# Mutations at the interface between a nanobody and a polymerase domain protein

Target, a bacterial poly-beta-hydroxybutyrate polymerase N-terminal domain-containing protein: MEETGRTDVHSREAWTNWYLAWTSWQIASEGMPEYEVFKRARSPYETLSAREDRPETNGQHSWADLARADTEFQRAWRDWQRASGGMPEFSSYLLALDQWERVAPREPVETGSASD

Starting binder, a 119-residue nanobody: QVQLAETGGGLVQPGGARTLSCAASESKFRIDVMGWYRQAPGKPRELVAEIIREDILRYGDSLKGRFTISRDNAANTVNLQMNNLAPEDTALYYCNAGVSRRRYFTDYWGQGTQVTVSS

This is the structural model for those sequences.
Amino acid sequence: MEETGRTDVHSREAWTNWYLAWTSWQIASEGMPEYEVFKRARSPYETLSAREDRPETNGQHSWADLARADTEFQRAWRDWQRASGGMPEFSSYLLALDQWERVAPREPVETGSASD
Amino acid sequence: QVQLAETGGGLVQPGGARTLSCAASESKFRIDVMGWYRQAPGKPRELVAEIIREDILRYGDSLKGRFTISRDNAANTVNLQMNNLAPEDTALYYCNAGVSRRRYFTDYWGQGTQVTVSS
């Protein structure tokens, strides 16, 4: 049906729709306590999760801090979604996410020669 | 973990022009969206312009075609050209970067640069 370039166009459109739906859900969530908690929990989790060269001398402290941040983030993410039940903006976000996940490109195995 | 540094703010005469620039720190994650928001005193923050991925431009409704956003991917920089500035454009202008995760997005914000339009 379509070349690889056409598949990329479909995935770009789905991604863009997902981003726009996310934006609409964020705007609609202003003033919700669960959204504020989510925003506050996201930053520490992502900061700790992104460290690849975490100091080895502080390794146990760092992993415990990450585990705590992960727990708080997962709870906050779940709570905001539950509180968004019945919001059309959240329903649209879920639909857009599902559509993106169906067309998202898989990361290719970059062996080029004998990848199996 | 994206740090954003804005430049280009300042005092401008009505009818004048100004270019804002924002440089993003190196990031392990692709920066999927870069753009500008503004906030005038007593008003909510509003979208000015953003570039989604490499090629989709979105502008706020209040700009009347006077502003142009562009992105230099090699320098990881986004620029906002503002023309025909009026006192209602006076605001703190914030650079914004968006990174997609698996099921959500993370926003990063600059400290803001003030643009003041006065006669």
């Amino acid at each position: 049906m379509e070349e690889t370039g056409r598949t990329d166009v479909h995935s770009r459109e789905a991604w863009t729709n997902w981003y726009l739906a996310w934006t609409s859900w964020q705007i609609a969530s202003e003033g919700m306590p669960e959204y504020e908690v989510f925003k506050r929990a996201r930053s520490p989790y992502e900061t700790l999760s992104a460290r690849e060269d975490r100091p080895e001398t502080n390794g146990q402290h760092s992993w415990a801090d990450l585990a705590r941040a992960d727990t708080e983030f997962q709870r906050a993410w779940r709570d905001w979604q539950r509180a968004s039940g019945g919001m059309p903006e959240f329903s649209s976000y879920l639909l857009a996410l599902d559509q993106w996940e169906r067309v998202a490109p898989r990361e290719p195995v970059e062996t080029g020669s004998a990848s199996d | 973990q994206v740090q954003l540094a804005e430049t280009g703010g300042g005092l401008v005469q009505p009818g004048g022009a100004r270019t804002l620039s924002c440089a993003a720190s190196e990031s392990k994650f692709r920066i999927d969206v870069m753009g500008w928001y503004r906030q005038a005193p007593g008003k909510p923050r509003e979208l000015v312009a953003e570039i989604i991925r490499e090629d989709i431009l979105r502008y706020g409704d209040s700009l009347k075609g006077r502003f142009t956003i562009s992105r230099d991917n090699a320098a990881n920089t986004v620029n906002l050209q503002m023309n025909n500035l009026a006192p209602e454009d006076t605001a703190l202008y914030y650079c914004n970067a968006g990174v997609s995760r698996r099921r959500y997005f993370t926003d990063y914000w600059g400290q803001g640069t003030q643009v003041t339009v006065s006669s």

The site is largely helical and rich in aromatics. The binder's CDR1 and CDR2 meet the face carrying target Trp15 and Tyr19, while CDR3 reaches toward target Trp22, Phe73 and Trp77 and the charged Arg42 and Glu46. Numbering is sequential along each chain rather than by an antibody scheme.

All structures, and all gains or losses in binding, are computed rather than measured. Each mutant is made from, and compared with, the template, meaning the best design so far. Mutations are always in the binder, and the residues they contact belong to the target.

## The CDR3 tip and its surroundings

The first mutant combines D32N and Y104W. Asp32 rests against Trp15, while Tyr104 lies among Trp22, Phe38, Arg42, Phe73 and Trp77 and hydrogen-bonds to Glu46. In a word, predicted binding is worse, and by a wide margin. No reliable complex emerges, so the effects of the lost charge and the larger ring cannot be separated.

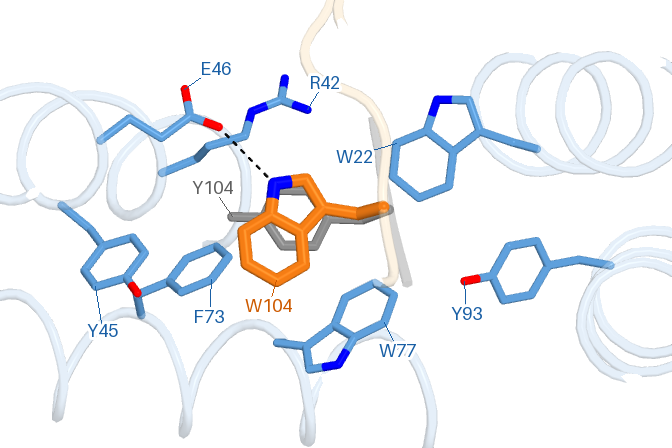
Y104W near target Trp22, Glu46, Phe73 and Trp77, with the old side chain gray, the new one orange and target residues blue. Each close-up shows one of several predicted models, with close polar atoms joined by dashes; a bond that most other predictions lack is treated as absent in the text.

R53M replaces an arginine lying against Trp15, and Y104M replaces the same tyrosine. The computed verdict is greatly reduced binding. The binder's placement is again uncertain. Methionine has neither a ring nor a hydroxyl, which may matter at 104, but either mutation could be responsible.

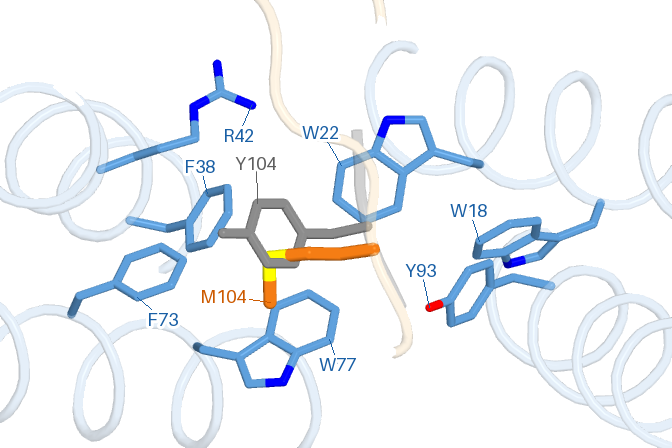
Y104M beside target Trp22, Phe38, Phe73 and Trp77.

Phe29 only grazes Ala50, whereas Ile52 sits against Trp15 and Tyr19. For F29Y with I52V, predicted binding is lower. The model settles on no dependable arrangement, although a shorter side chain at 52 might cover the target's rings less fully.

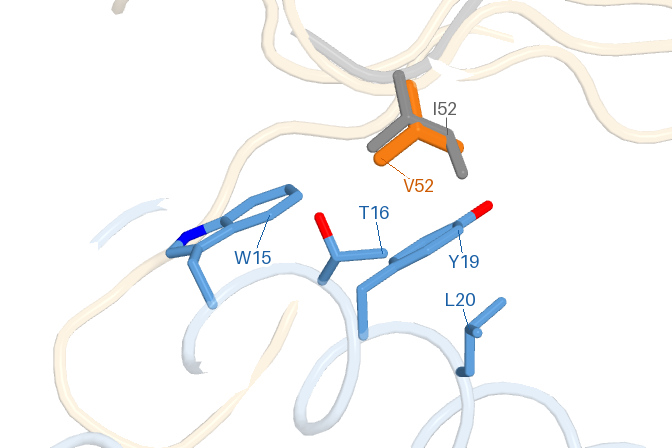
I52V beside target Trp15, Thr16, Tyr19 and Leu20.

F29V and D107Q alter that phenylalanine and an aspartate that brushes Gln26 and Arg42. With this pair, the binder ends up binding better in the model, and the mutant becomes the template. Val29 has no persistent partner and Gln107 only skims Gln26, so the contacts do not explain the gain.

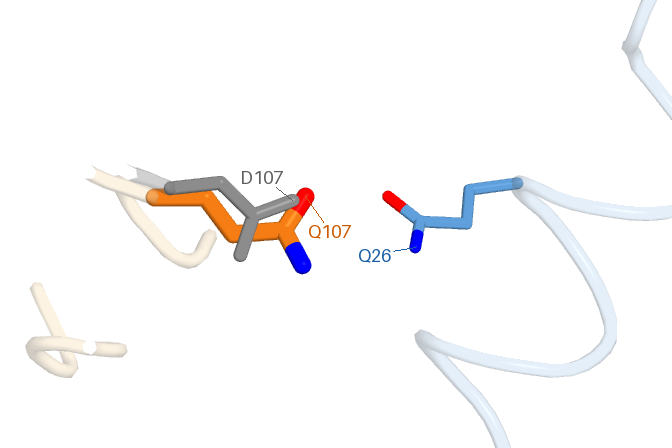
D107Q beside target Gln26.

I56K changes a residue resting on Thr16, and Y104M again removes the tyrosine bonded to Glu46. Given these mutations, the mutant is expected to fall far short of the template. Lys56 still meets Thr16, and binder Gln1 now touches Ala50. Met104 retains Trp22, Phe73 and Trp77 but loses Phe38, Arg42 and the hydrogen bond, and binder Arg101 loses its salt bridge to Glu46. Hydrophobic contact alone may be insufficient here.

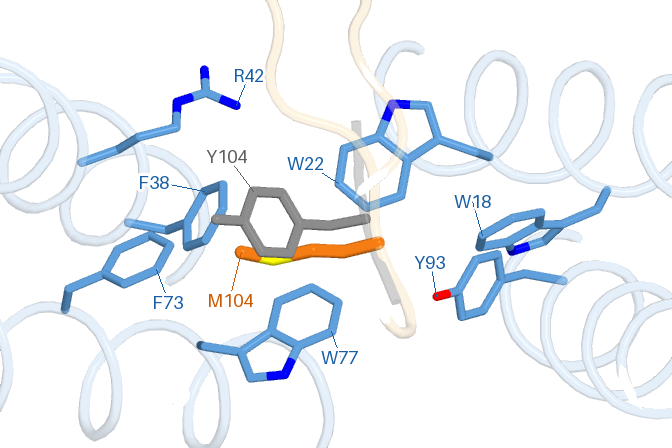
Y104M among target Trp22, Phe38, Arg42, Phe73 and Trp77.

## CDR3 around target Trp18 and Glu46

Ser100 fits against Trp15 and Trp18, and Thr106 touches and hydrogen-bonds to Glu46. The S100N and T106I mutant is predicted to bind much worse. Its position on the target is unresolved. Asparagine could crowd the tryptophans, and isoleucine has no hydroxyl to offer the carboxylate.

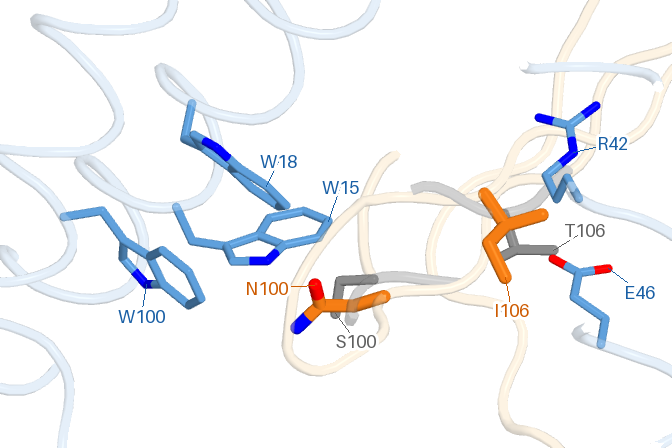
S100N and T106I near target Trp15, Trp18, Arg42 and Glu46.

R101N and T106F replace two partners of Glu46, the salt-bridging arginine and the hydrogen-bonding threonine. The prediction, in a word, is worse. Asn101 makes only glancing contact with Trp18, and Phe106 lies against Tyr45 and Glu46. Binder Ser100 gains a hydrogen bond to Trp15, while binder Arg103 leaves Leu97. The added contacts apparently do not repay the polar bonds lost at Glu46.

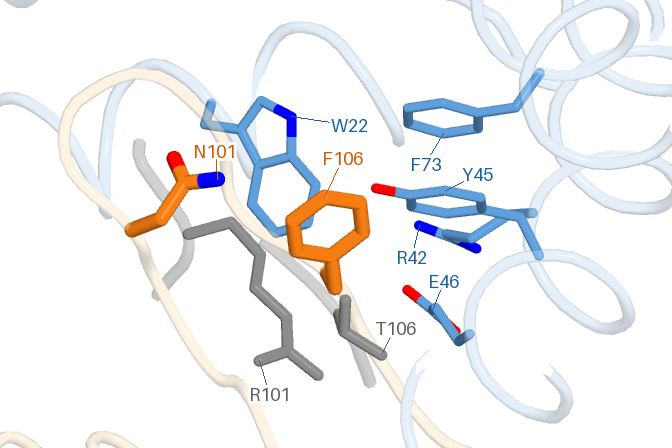
T106F and R101N near target Arg42, Tyr45 and Glu46.

Y104W returns, now with T106S, so that the tyrosine in the aromatic pocket and the threonine, both bonded to Glu46, change together. The modelled verdict is improved binding, and both mutations enter the template. Trp104 keeps Trp22, Phe73 and Trp77, exchanges Phe38 and Arg42 for Tyr45, and hydrogen-bonds to Glu46, as does Ser106. An indole plausibly suits the pocket by combining a broad ring with a donor. Its earlier poor showing may therefore reflect D32N, or a need for the accompanying changes now present.

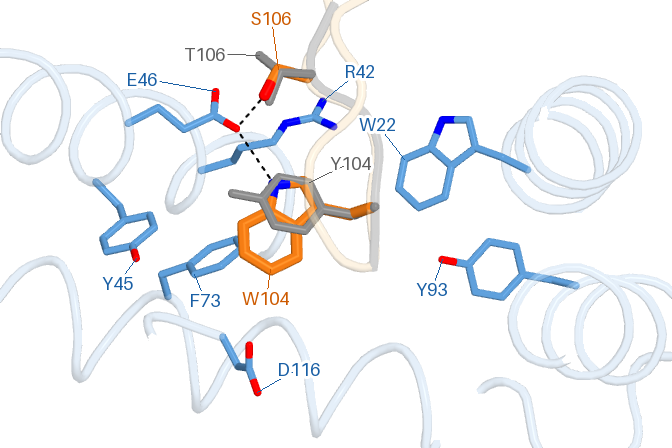
Y104W and T106S near target Trp22, Tyr45, Glu46 and Phe73.

## CDR2 and CDR3 along the Trp15 helix

R58T shortens an arginine lying on Leu20, and S100N again enlarges the serine beside Trp15 and Trp18. For this pair, computed binding is far lower, and no trustworthy pose is found. Both mutants carrying Asn100 behave this way, suggesting limited room there, though neither isolates the mutation.

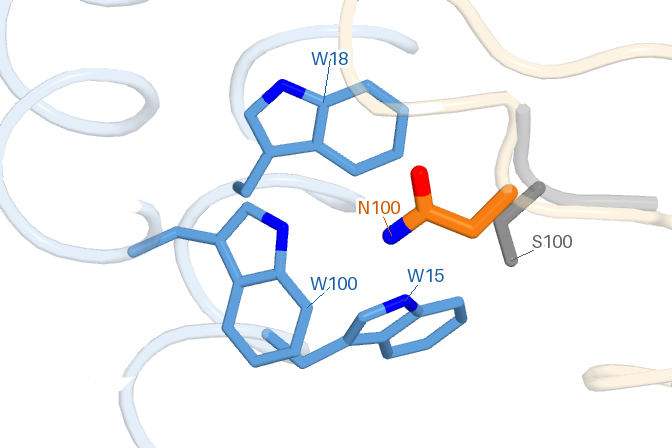
S100N beside target Trp15, Trp18 and Trp100.

R58W alters the same contact with Leu20, while S106D replaces the hydroxyl bonded to Glu46. Here the binder ends up with much weaker predicted binding. Trp58 meets Thr16 and Leu20, and Asp106 forms a salt bridge with Arg42 but sits close to the like-charged Glu46. The binder shifts, bringing its framework residues Tyr37, Arg45 and Leu47 onto the target and costing CDR2 contacts with Trp15 and Tyr19. Charge repulsion, added bulk or both may drive the movement.

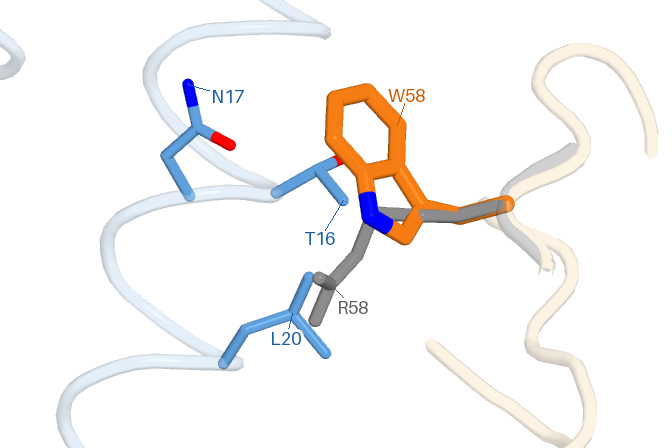
R58W near target Thr16, Asn17 and Leu20, with the old binder laid onto the new pose.

Binder Glu50 touches and hydrogen-bonds to Tyr19, while binder Tyr108 is only marginally in contact with Glu46. Given E50M and Y108I, the mutant is expected to fall short of the template. Met50 keeps the packing without the bond, and Ile108 has no lasting contact. The binder again moves, gaining framework contacts with Thr23 and Ile27 while its loops lose some with Trp15, Trp18 and Tyr19. The hydrogen bond may help hold the loops in register.

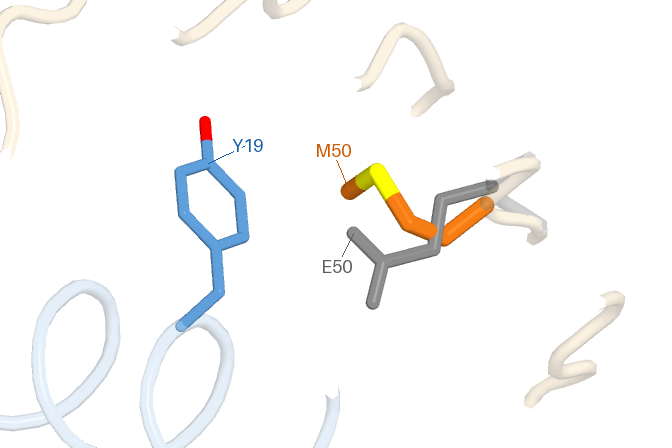
E50M beside target Tyr19, with the old binder laid onto the new pose.

I56F changes the residue on Thr16. F105V changes a ring surrounded by Trp15, Trp18, Tyr19 and Trp22, at a position whose backbone hydrogen-bonds to Arg42. This mutant probably binds worse, according to the model. Phe56 stays on Thr16, but Val105 loses Trp15 and the backbone bond, and binder Gln107 loses a hydrogen bond it makes to Gln26 in the template. Valine seems too small for this aromatic recess.

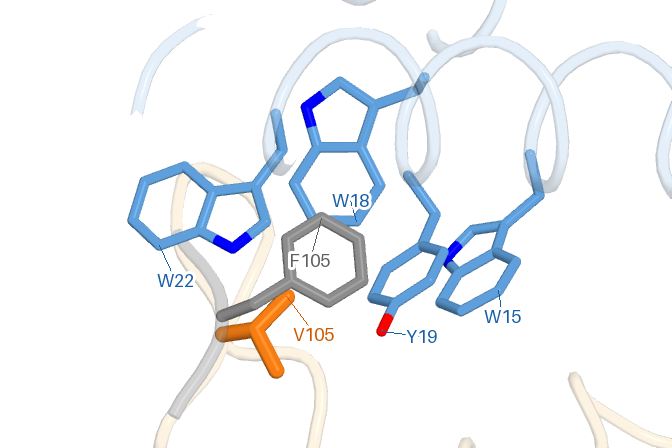
F105V among target Trp15, Trp18, Tyr19 and Trp22.

R53L replaces the arginine on Trp15, and G98V adds a side chain where glycine has no regular target contact. The one-word prediction is better, and this mutant becomes the template. Leu53 lies against Arg12 and Trp15, with a backbone hydrogen bond to Arg12, and Val98 reaches Tyr19. Contact with Thr16 passes from binder Ile56 to binder Ile52. Added packing and the removal of a positive charge near target Arg12 may both contribute. Methionine also removes that charge yet appears in a poor mutant, where Y104M may have masked any benefit.

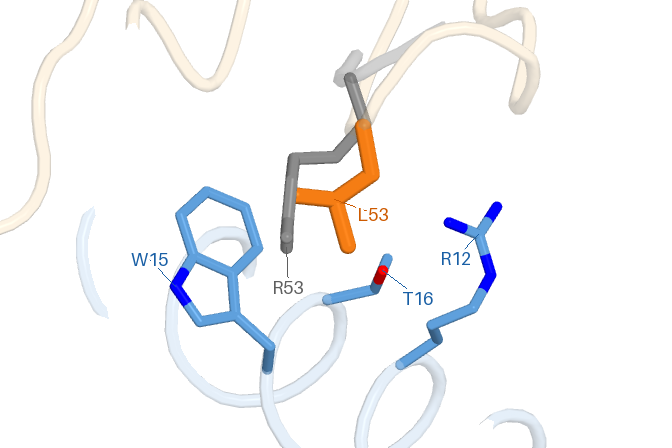
R53L beside target Arg12, Trp15 and Thr16.

## The aromatic core and its flanks

W104F and F105W swap two neighboring rings. Trp104 contacts Trp22, Phe73, Trp77 and Glu46, and Phe105 fills the recess lined by Trp15, Trp18, Tyr19 and Trp22. The predicted verdict is sharply reduced binding. Trp105 preserves the old contacts, but Phe104, while keeping Phe73 and Trp77 and gaining Asp116, loses Trp22 and the Glu46 bond. Binder Ser100, Arg101 and Arg103 also lose their contacts with Trp18, Glu46 and Leu97, respectively. This points to a need for a donor at 104, although extra bulk at 105 could also disturb the loop.

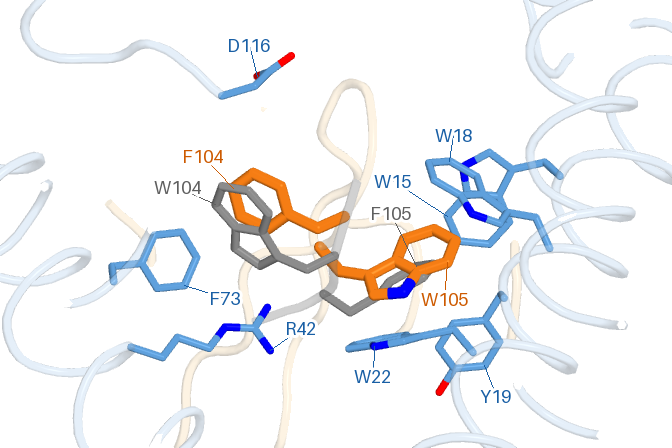
F105W and W104F near target Trp15, Trp18, Tyr19, Trp22 and Phe73.

R101K and W104M replace the arginine and tryptophan that both bond to Glu46. For this combination, modelled binding is lower. Met104 touches Trp22, Phe38, Phe73 and Trp77 without a hydrogen bond, and Lys101 merely brushes Trp18. Retaining the positive charge does not preserve the salt bridge here, and the weaker hold on Glu46 is a likely cause.

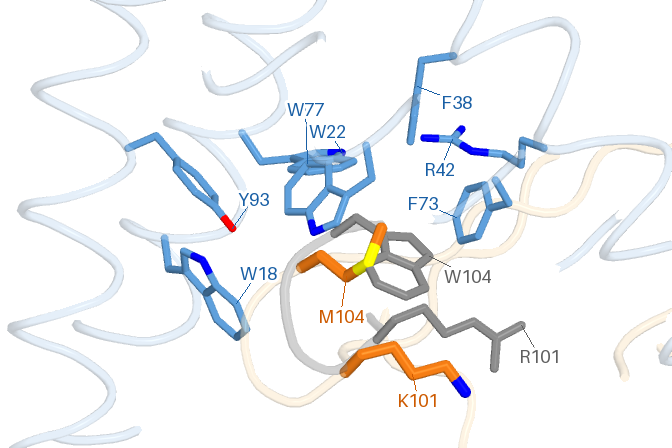
W104M and R101K near target Trp18, Trp22, Phe38, Phe73 and Trp77.

Val33 sits against Trp15 and Tyr19, and Leu53 against Arg12 and Trp15. With V33F and L53V, the binder ends up binding far worse in the calculation. No convincing complex forms. Phenylalanine may overfill its space, or valine may lack the reach of leucine.

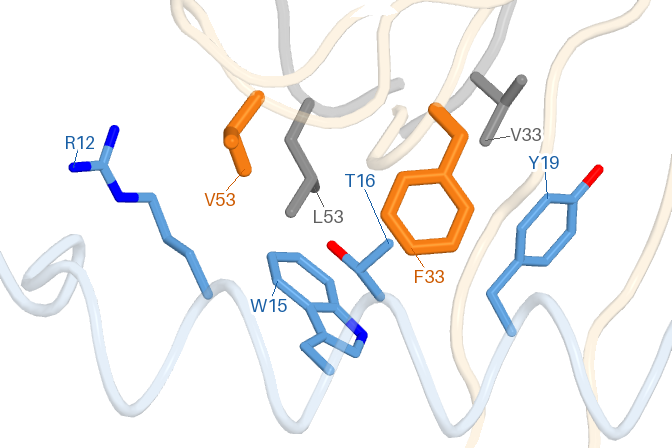
L53V and V33F near target Arg12, Trp15, Thr16 and Tyr19.

D32A trims the aspartate on Trp15, and R102F replaces an arginine that lightly touches Trp18 and Leu97. Given these changes, the mutant is expected to bind less well than the template. Ala32 still meets Trp15, and Phe102 remains peripheral, grazing Trp18, Leu97 and Glu101. The contacts offer no clear explanation, though both mutants lacking Asp32 fare poorly.

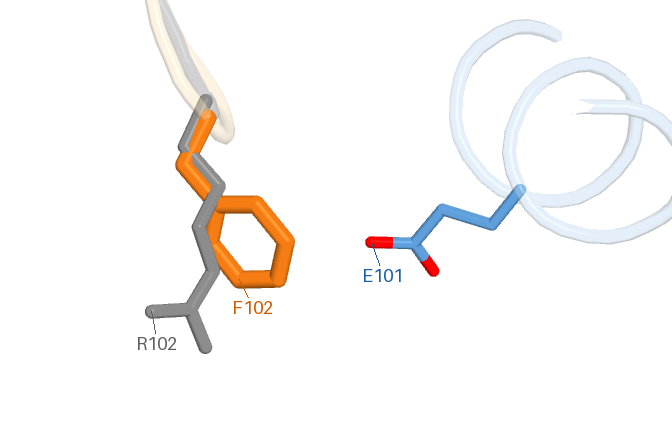
R102F beside target Glu101.

## The whole interface

The best design carries F29V, R53L, G98V, Y104W, T106S and D107Q. It is predicted to bind far better than the starting nanobody, and its interface is modelled with confidence.

Final binder: QVQLAETGGGLVQPGGARTLSCAASESKVRIDVMGWYRQAPGKPRELVAEIILEDILRYGDSLKGRFTISRDNAANTVNLQMNNLAPEDTALYYCNAVVSRRRWFSQYWGQGTQVTVSS

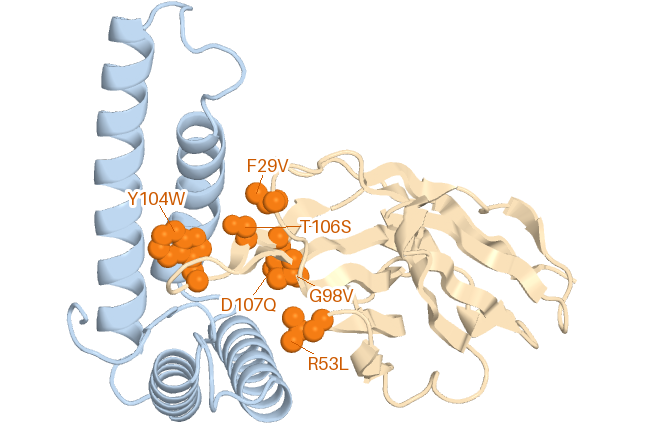
The final complex, with the target pale blue, the binder pale orange and side chains that differ from the start shown as orange spheres.

Because mutations come in pairs, preferences at single positions remain inferences. The predictions favor an aromatic hydrogen-bond donor at binder position 104, tryptophan in the best design, among target Trp22, Phe73 and Trp77. Beside it, they favor phenylalanine at 105 against target Trp15, Trp18, Tyr19 and Trp22. Target Glu46 is best served by binder Arg101, the donor at 104 and a small hydroxyl side chain at 106.

Along the target's Trp15 helix, the favored binder residues are aliphatic at Val33, Ile52, Leu53 and Val98, and small at Ser100. Binder Glu50 supplies the hydrogen bond to target Tyr19, and binder Asp32 and Arg58 appear worth keeping. The predictions disfavor losing the donor at 104, placing an acidic or hydrophobic side chain at 106, shrinking 105, and adding bulk at 33 or 100.